# Computed Interface Changes in a Nanobody Against a Bacterial Cytoplasmic Protein

The target is a cytoplasmic protein from bacteria, and the sequence shown may be only one of its domains.

Target sequence: MKGPWTSSGVETFKVVVGTGVIKLFIPECRSLKEKRAVIRRVISRVRHGFNVSMAEVGENDAWKRCTLGFAIVGNDRGHIDATMNAVMKCVDSLRLADIIDAKMEMINLSVIGGDQYLQEGKFDES

The site combines a helical face (Arg77, Asp81, Met84, Asn85, Met88, Lys89, Asp92) with strand residues Phe25 and Asp98 to Met106, joined by Ala97 in a loop. It is partly greasy, through its methionines and isoleucines, and partly acidic, through its aspartates.

The binder is a nanobody of 122 residues. Residues in both chains are numbered sequentially.

Starting binder sequence: QVQLQESGGGLVQAGGSLRLSCAKSGRSSWVLGMGWFRQAPGKEREFVAAIRFSGGRTNYADSVKGRFTILRDKGMNTAYLQMNSLEPEDTAVYYCAAPIVLFSGGGPQLFWGQGTQVTVSS

The two are predicted to dock like this:
Amino acid sequence: MKGPWTSSGVETFKVVVGTGVIKLFIPECRSLKEKRAVIRRVISRVRHGFNVSMAEVGENDAWKRCTLGFAIVGNDRGHIDATMNAVMKCVDSLRLADIIDAKMEMINLSVIGGDQYLQEGKFDES
Amino acid sequence: QVQLQESGGGLVQAGGSLRLSCAKSGRSSWVLGMGWFRQAPGKEREFVAAIRFSGGRTNYADSVKGRFTILRDKGMNTAYLQMNSLEPEDTAVYYCAAPIVLFSGGGPQLFWGQGTQVTVSS
């Protein structure tokens, strides 16, 4: 029988994580309080439009610069690709901050095999 | 598969104008900005102009300020270099360059166009 519980006992599934870092510049910002308000608004608008985890991850003490990290999980590399592009367009289109640098990565997590150790009888033999 | 496609070069008389264009093709990437460099025979390649796509900040070499204008397309994948009041010393091969972030991985990588000849006759 060929299915989720094959003779190997391994289920397979596809997980794709798109992740990145975005460096922002806020030219008219004059205080950390003002910066935090801009950043909160950017994150709120991105989360409203997309299923994404996003947070400030660096340059917390600089008034005019911020580093945001984000991650997007899904099961289709093409969809994650399109979502990363749309997030970048969203951030830029808000006109709250300028994107001055970025770094991106996609990670595949496509194999799970822990159940093979719990096959009936195998654990009892140890 | 990201490429920069240039156009707009040619021969023009002194005092004339040309518009160069540079377009990013390919997907799964983000263009941080675009710029032009130029190289005349026997000279080193020199910076001409650049524009950041987010925010629109521009930078120009002193030798072209007031005569050249760099512009961006709202689609954020094309830039234009409007070259006015051309002089014979502007004769060079003009190269488009862009720092581009590939979604497949890494930070920005610098991509170059093929270059286009601009010749200004006296």

In the starting model, the binder's CDR1 places Trp30 against target Met88, Lys89, Asp92 and Ile99, and Leu32 against Asp101. CDR2 contributes Ser54, which hydrogen-bonds to Asp92 and to the backbone of Ile99. In CDR3, Val101 and Phe103 cover the area around Met84 and Met104, while Gly106 pairs backbone to backbone with Met104. Structures and binding outcomes alike are computed predictions, with no experiment behind them.

Each mutant is compared with the incumbent, the best design so far, which at first is the starting binder.

## 1. Substitutions at Ser28 and Phe103

This mutant carries alanine in place of Ser28 (CDR1) and leucine in place of Phe103 (CDR3). Predicted annotation for the pair: affinity-reducing, so the incumbent stays. Ser28 hydrogen-bonds to target Asp81, and Ala28 makes no steady contact. Phe103 lies against Met84, Asn85 and Met104; Leu103 keeps Met104 but exchanges the other two for Asp81. Losing a polar group and an aromatic ring probably both matter, though their shares cannot be separated.

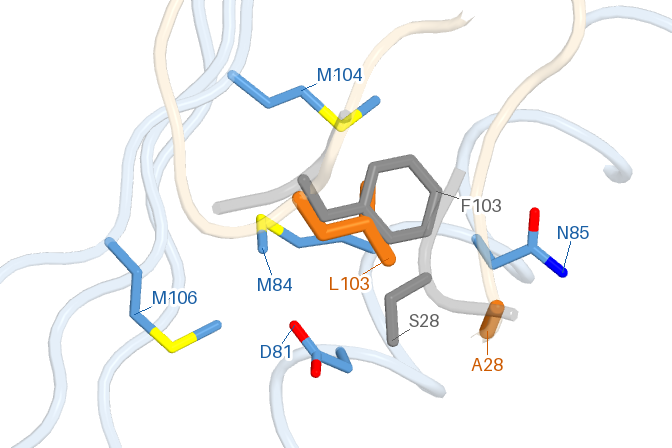
Close-up of leucine in place of Phe103 and alanine in place of Ser28, with old side chains in gray, new ones in orange and target residues, including Asp81, Met84, Asn85 and Met104, in blue. Throughout, dashed lines are the polar contacts of just the one model drawn; the text goes by what most predictions agree on, which may be fewer bonds.

## 2. Substitutions at Leu32, Ser54, Gly55 and Leu102

Here valine replaces Leu32, arginine replaces Ser54, alanine replaces Gly55 and phenylalanine replaces Leu102. Were the binder to take on all four, the predicted result would be a large loss of binding; the incumbent stays. Leu32 normally covers Asp101 and Ser54 supplies hydrogen bonds, while Gly55 and Leu102 sit at the margin. The model finds no reliable placement for the mutant, so its new contacts cannot be read. Arginine's bulk at the small Ser54 position may contribute, but no single substitution can be blamed.

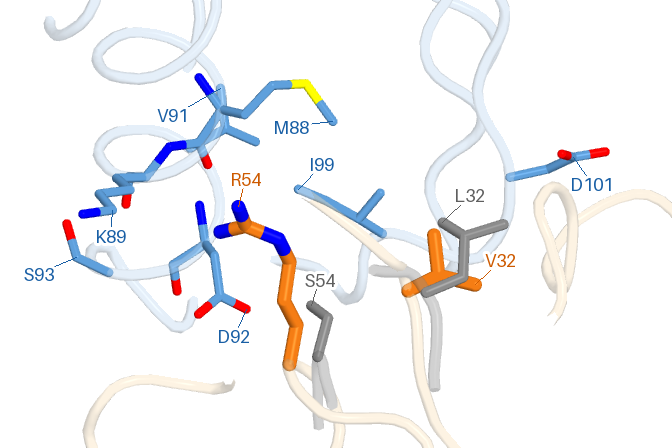
Close-up of arginine in place of Ser54 and valine in place of Leu32, laid onto the earlier design's pose, near target Asp92, Ile99 and Asp101.

## 3. Substitution at Leu32

The only substitution is phenylalanine in place of Leu32 in CDR1. Following it, this binder is predicted to bind the target less tightly, and the incumbent stays. Leu32 rests on Asp101 alone, whereas Phe32 spreads over Ile99, Ile100, Asp101 and Ala102. The wider contact does not explain the loss; the larger ring may simply fit this position poorly.

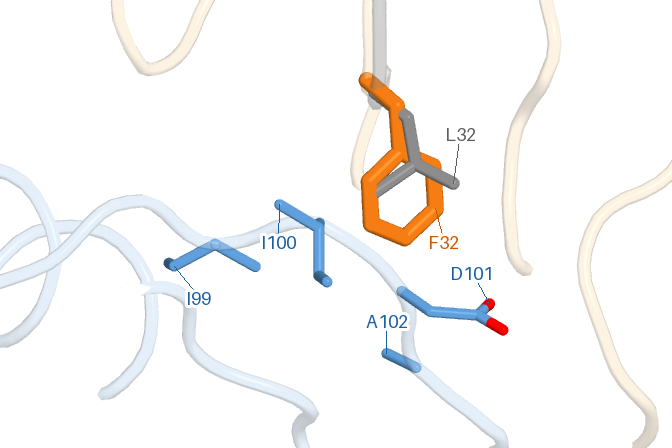
Close-up of phenylalanine in place of Leu32, with target Ile99, Ile100, Asp101 and Ala102.

## 4. Substitutions at Phe103 and Leu110

Both substitutions fall in CDR3: tyrosine in place of Phe103 and valine in place of Leu110. Predicted binding is what is examined for this variant, and the result is a plain gain over the running best. Both changes carry forward. Tyr103 retains the contacts with Met84, Asn85 and Met104, adds Asp81 and Met88, and hydrogen-bonds to Asn85. Residue 110 has no steady target contact before or after. Tyrosine's combination of ring and polar group likely suits this mixed patch, although the paired change leaves its share unproven.

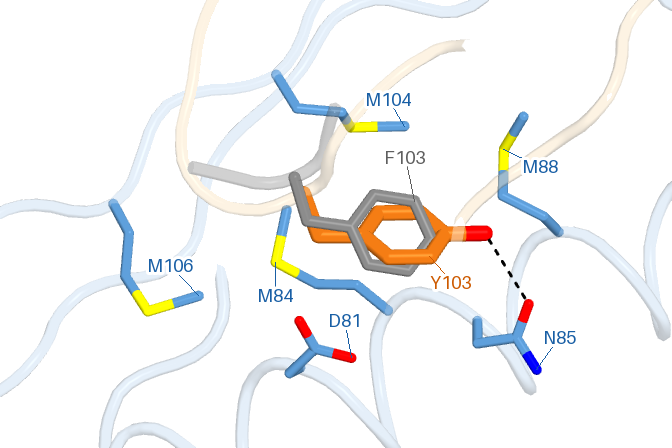
Close-up of tyrosine in place of Phe103, with target Asp81, Met84, Asn85, Met88 and Met104.

## 5. Substitution at Gly106

Arginine takes the place of Gly106 in CDR3. Checked in silico, it looks like a binder downgrade, and the incumbent stays. Gly106 shares a backbone hydrogen bond with target Met104; Arg106 loses it and keeps only marginal contact. Elsewhere, the binder's Arg57 gains a salt bridge with Asp98, which evidently does not compensate in the prediction. A long, charged side chain probably sits less easily here than glycine.

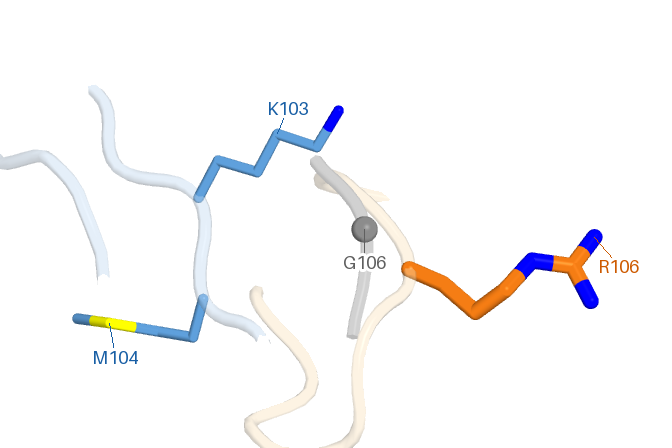
Close-up of arginine in place of Gly106, with target Lys103 and Met104.

## 6. Threonine at Tyr103

This mutant has threonine in place of Tyr103. Predicted annotation: affinity-reducing; the incumbent keeps tyrosine. Thr103 hydrogen-bonds to Asp81 and still touches Asp81, Met84 and Met104, but contact with Asn85 and Met88 disappears. The binder's Val101 also gains contact with Lys103. The likely cost is the aromatic surface, which threonine's small side chain cannot replace.

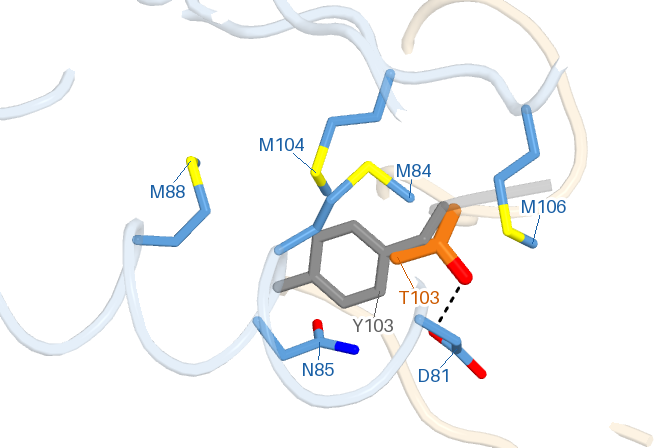
Close-up of threonine in place of Tyr103, with target Asp81, Met84, Asn85, Met88 and Met104.

## 7. Substitutions at Ser54 and Tyr103

Glycine replaces Ser54 in CDR2, and phenylalanine replaces Tyr103 in CDR3. Were the binder to take on both, the predicted result would be a loss of binding, so the incumbent stays. Gly54 gives up the hydrogen bonds to Asp92 and the Ile99 backbone, keeping slight contact with Asp98 and Ile99. Phe103 covers the same five target residues as Tyr103 but lacks the hydrogen bond to Asn85. Lost polar contacts are the probable cause, without a way to divide the blame.

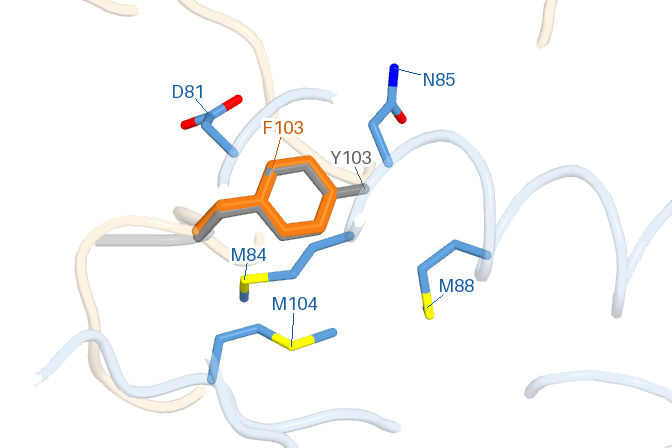
Close-up of phenylalanine in place of Tyr103, with target Asp81, Met84, Asn85, Met88 and Met104.

## 8. Substitution at Pro108

Arginine stands in place of Pro108 in CDR3. Following this substitution, the binder is predicted to bind the target more tightly, by a plain margin, and Arg108 joins the incumbent. Pro108 only grazes Asp101 and Ala102, while Arg108 lies along Asp101 and forms a salt bridge with it. The binder's Arg52 also gains contact with Ile100. The pairing of opposite charges is the likeliest reason for the gain.

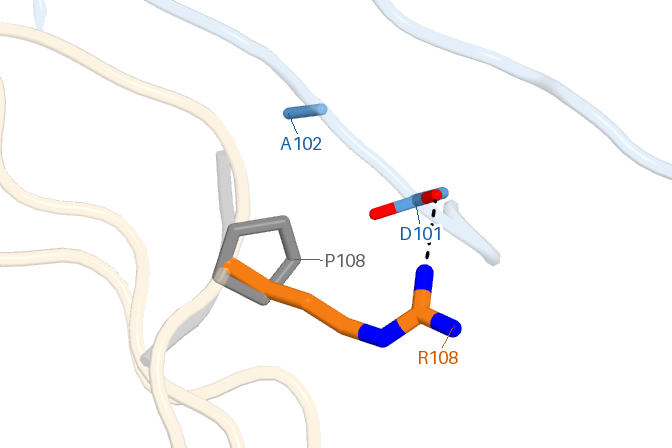
Close-up of arginine in place of Pro108, with target Asp101 and Ala102.

## 9. Substitutions at Leu32 and Gly107

Asparagine replaces Leu32 in CDR1, and methionine replaces Gly107 in CDR3. Predicted binding is what is examined for this variant, and the result is a large loss relative to the running best, which stays. Leu32 covers Asp101, and Gly107 lightly touches Ala102 and Lys103. With the pair changed, no dependable pose emerges. Asparagine does remove greasy surface, but the contacts cannot show which substitution does the harm.

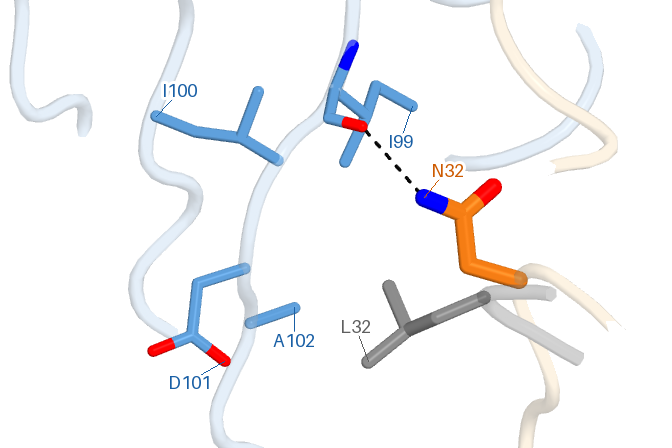
Close-up of asparagine in place of Leu32, with target Ile99, Ile100, Asp101 and Ala102.

## 10. Substitutions at Val101 and Leu102

Two neighbors in CDR3 change: leucine in place of Val101 and phenylalanine in place of Leu102. Checked in silico, the pair looks like a severe binder downgrade, and the incumbent stays. Val101 rests on Ala102 and Met104, while Leu102 makes only slight contact with Met104. The mutant's placement is too uncertain to read. Both new side chains are larger, so crowding is possible, but their effects are not isolated.

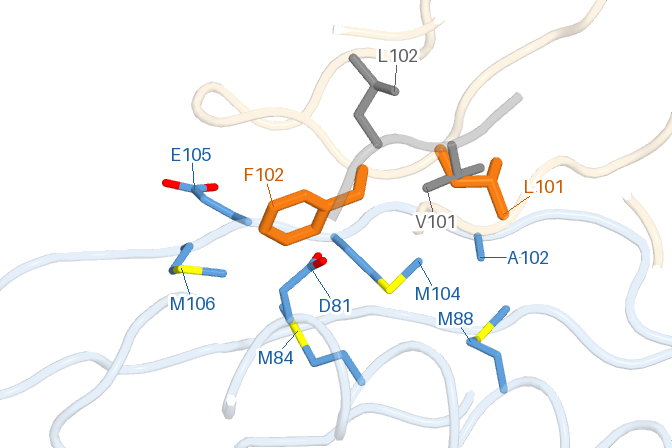
Close-up of leucine in place of Val101 and phenylalanine in place of Leu102, near target Ala102, Met104 and Glu105.

## 11. Substitutions at Ser28, Ser29, Phe53 and Pro99

Glycine replaces Ser28, phenylalanine replaces Ser29, tryptophan replaces Phe53 and valine replaces Pro99. Predicted annotation for the set: affinity-enhancing, by a plain margin; all four carry forward. Gly28 loses the hydrogen bond to Asp81, Phe29 touches Asn85 as slightly as Ser29 did, and positions 53 and 99 have no steady contact before or after. In the framework, Lys74 gains a salt bridge with Asp92 while Met76 leaves that residue. The new charge pairing may help, but the direct contacts do not explain the gain or identify its source.

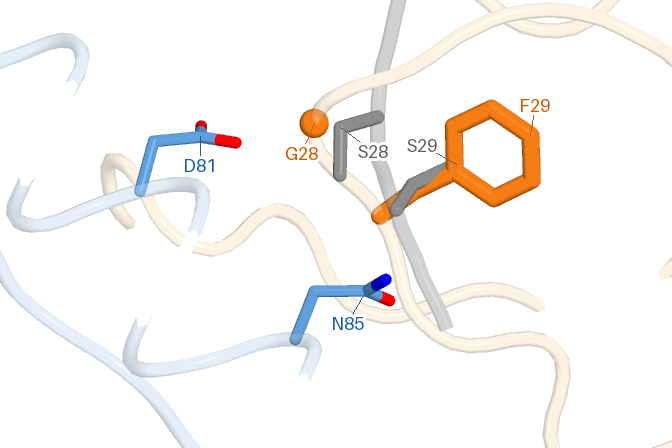
Close-up of glycine in place of Ser28 and phenylalanine in place of Ser29, with target Asp81 and Asn85.

## 12. Arginine at Tyr103

Arginine replaces Tyr103, which in the incumbent covers Met84, Asn85 and Met104 and hydrogen-bonds to Asn85. Were the binder to take on this substitution, the predicted result would be a large loss of binding; the incumbent stays. Yet Arg103 shows a salt bridge with Asp81, keeps the Asn85 hydrogen bond and adds backbone pairing with Glu105 and Met106. The contacts therefore do not explain the result. Placing a charge beside two methionines may be costly.

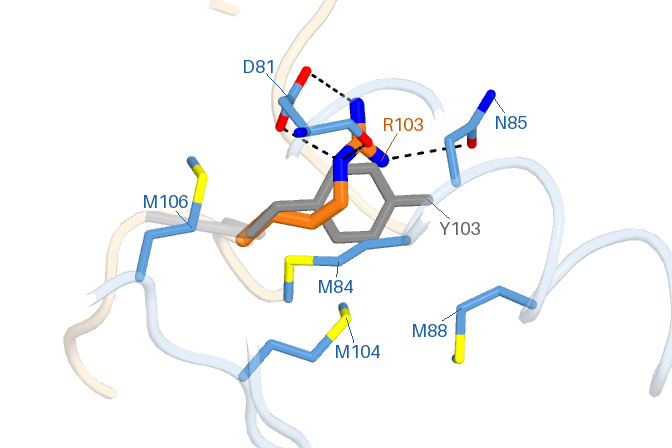
Close-up of arginine in place of Tyr103, with target Asp81, Met84, Asn85, Met88 and Met104.

## 13. Substitutions at Leu32, Ser54, Gly55 and Tyr103

Serine replaces Leu32, tyrosine replaces Ser54, phenylalanine replaces Gly55 and glycine replaces Tyr103. Following these substitutions, the binder is predicted to bind the target far less tightly, and the incumbent stays. The set removes side chains that cover Asp101 and the Met84 to Met104 patch, and alters the serine that bonds to Asp92. No trustworthy pose results. Loss of greasy and aromatic surface is a plausible factor, but the four effects remain entangled.

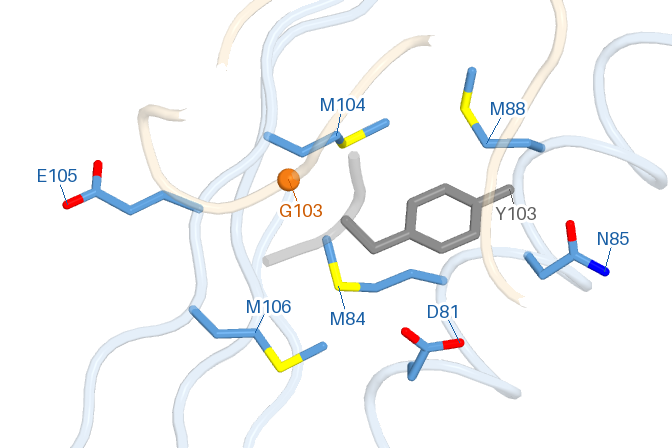
Close-up of glycine in place of Tyr103, laid onto the earlier design's pose, near target Met84, Asn85, Met88 and Met104.

## 14. Isoleucine at Leu32

Isoleucine replaces Leu32. Predicted binding is what is examined for this variant, and the result is rough parity with the running best, which stays unchanged. Ile32 rests on Asp101 just as Leu32 does. The two side chains are similar in size and equally greasy, which fits the small effect.

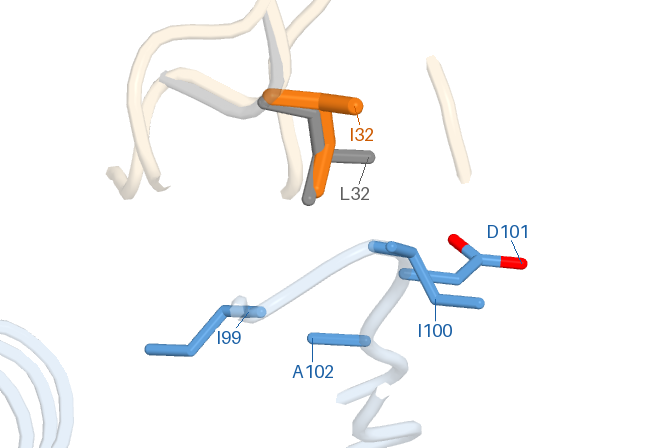
Close-up of isoleucine in place of Leu32, with target Ile99, Ile100, Asp101 and Ala102.

## 15. Glutamine at Tyr103

Glutamine replaces Tyr103. Checked in silico, it looks like a wash, and the incumbent retains tyrosine. Gln103 loses contact with Met84 but hydrogen-bonds to Asp81 and Asn85, and its backbone pairs with Glu105. Phe29 and Gly105 of the binder also gain backbone hydrogen bonds, to Asn85 and Met104, while Arg52 leaves Ile100. Uncharged polar contacts probably offset the lost aromatic surface.

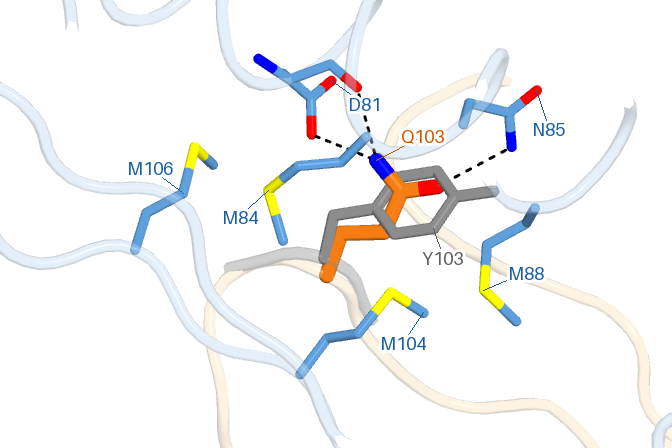
Close-up of glutamine in place of Tyr103, with target Asp81, Met84, Asn85, Met88 and Met104.

## 16. Substitutions at Ser54 and Arg57

Both substitutions are in CDR2: tyrosine in place of Ser54 and threonine in place of Arg57. Predicted annotation for the pair: strongly affinity-reducing; the incumbent stays. Tyr54 still touches Asp92 but loses both of Ser54's hydrogen bonds and its contact with Asp98 and Ile99. Thr57 no longer reaches Phe25, which Arg57 covers. Tyrosine's size may displace the compact serine contacts, though the shorter residue at 57 may matter too.

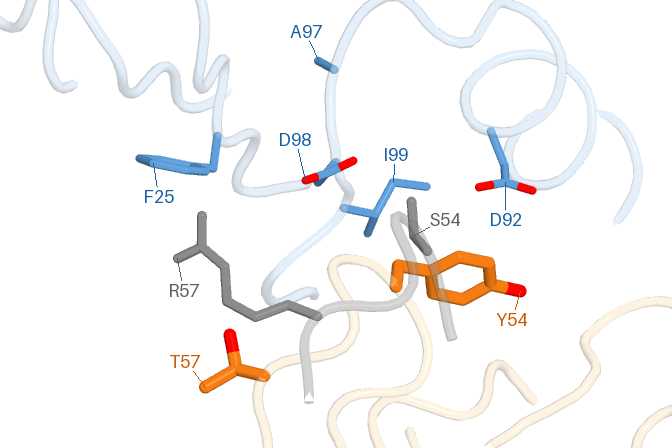
Close-up of tyrosine in place of Ser54 and threonine in place of Arg57, with target Phe25, Asp92, Asp98 and Ile99.

## 17. Substitutions at Trp30, Arg57, Ser104 and Gly106

Valine replaces Trp30, while leucine replaces Arg57, leucine replaces Ser104 and isoleucine replaces Gly106. Were the binder to take on all four, the predicted result would be a large loss of binding, and the incumbent stays. Trp30 spans Met88, Lys89, Asp92 and Ile99, and Arg57 covers Phe25; Ser104 and Gly106 are peripheral. The mutant has no reliable pose. Valine offers far less surface than tryptophan, a likely but unisolated contribution.

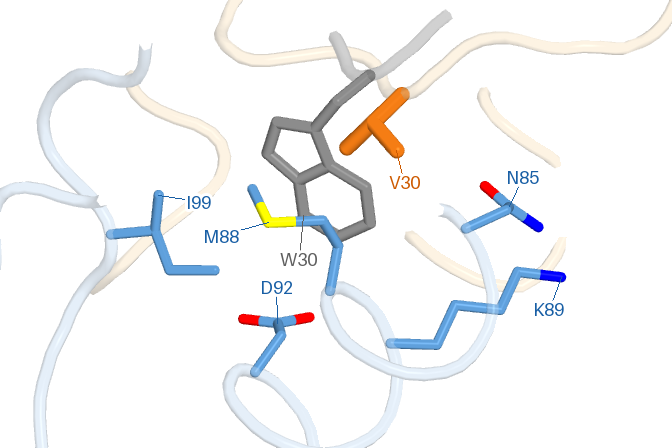
Close-up of valine in place of Trp30, laid onto the earlier design's pose, near target Met88, Lys89, Asp92 and Ile99.

## The best design

The overall best is the mutant from section 11, which also carries the substitutions from sections 4 and 8. It is predicted to bind far better than the starting binder, and its modelled interface is confident.

Final binder sequence: QVQLQESGGGLVQAGGSLRLSCAKSGRGFWVLGMGWFRQAPGKEREFVAAIRWSGGRTNYADSVKGRFTILRDKGMNTAYLQMNSLEPEDTAVYYCAAVIVLYSGGGRQVFWGQGTQVTVSS

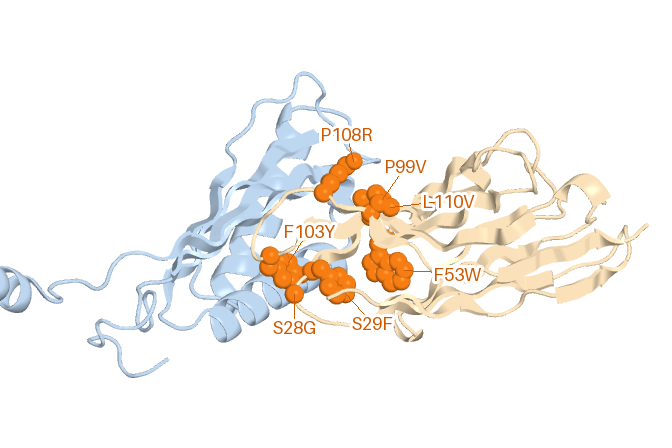
The whole final complex, with the target in pale blue, the binder in pale orange and the side chains that differ from the start as orange spheres.

## What this target wants from a binder

The predictions favor an interface carried by greasy contacts and reinforced by well-placed polar ones. At position 103, facing target Met84, Asn85 and Met104, they favor tyrosine, with glutamine about equal. Threonine alone is worse and arginine alone far worse, despite its many contacts. Leucine, phenylalanine and glycine also appear in losing mutants, but always with other changes.

At position 32, beside Asp101, a medium-sized greasy side chain is favored: leucine and isoleucine are equivalent, and phenylalanine is worse. Valine, asparagine and serine occur only in combinations that fail badly. At position 54, serine's small polar side chain serves Asp92 and Ile99; glycine, arginine and tyrosine all accompany losses, none tested alone.

Arginine at position 108 is the clearest single gain, matching the acidic Asp101. That does not make positive charge welcome everywhere, as arginine at 103 and at 106 shows. Glycine is favored at 106. Trp30, Arg57 and Val101 make contacts that seem worth keeping, although their replacements are tested only in company. The gain from the changes at 28, 29, 53 and 99 belongs to the set, since nothing separates them. More contacts in a model do not guarantee a better predicted binder.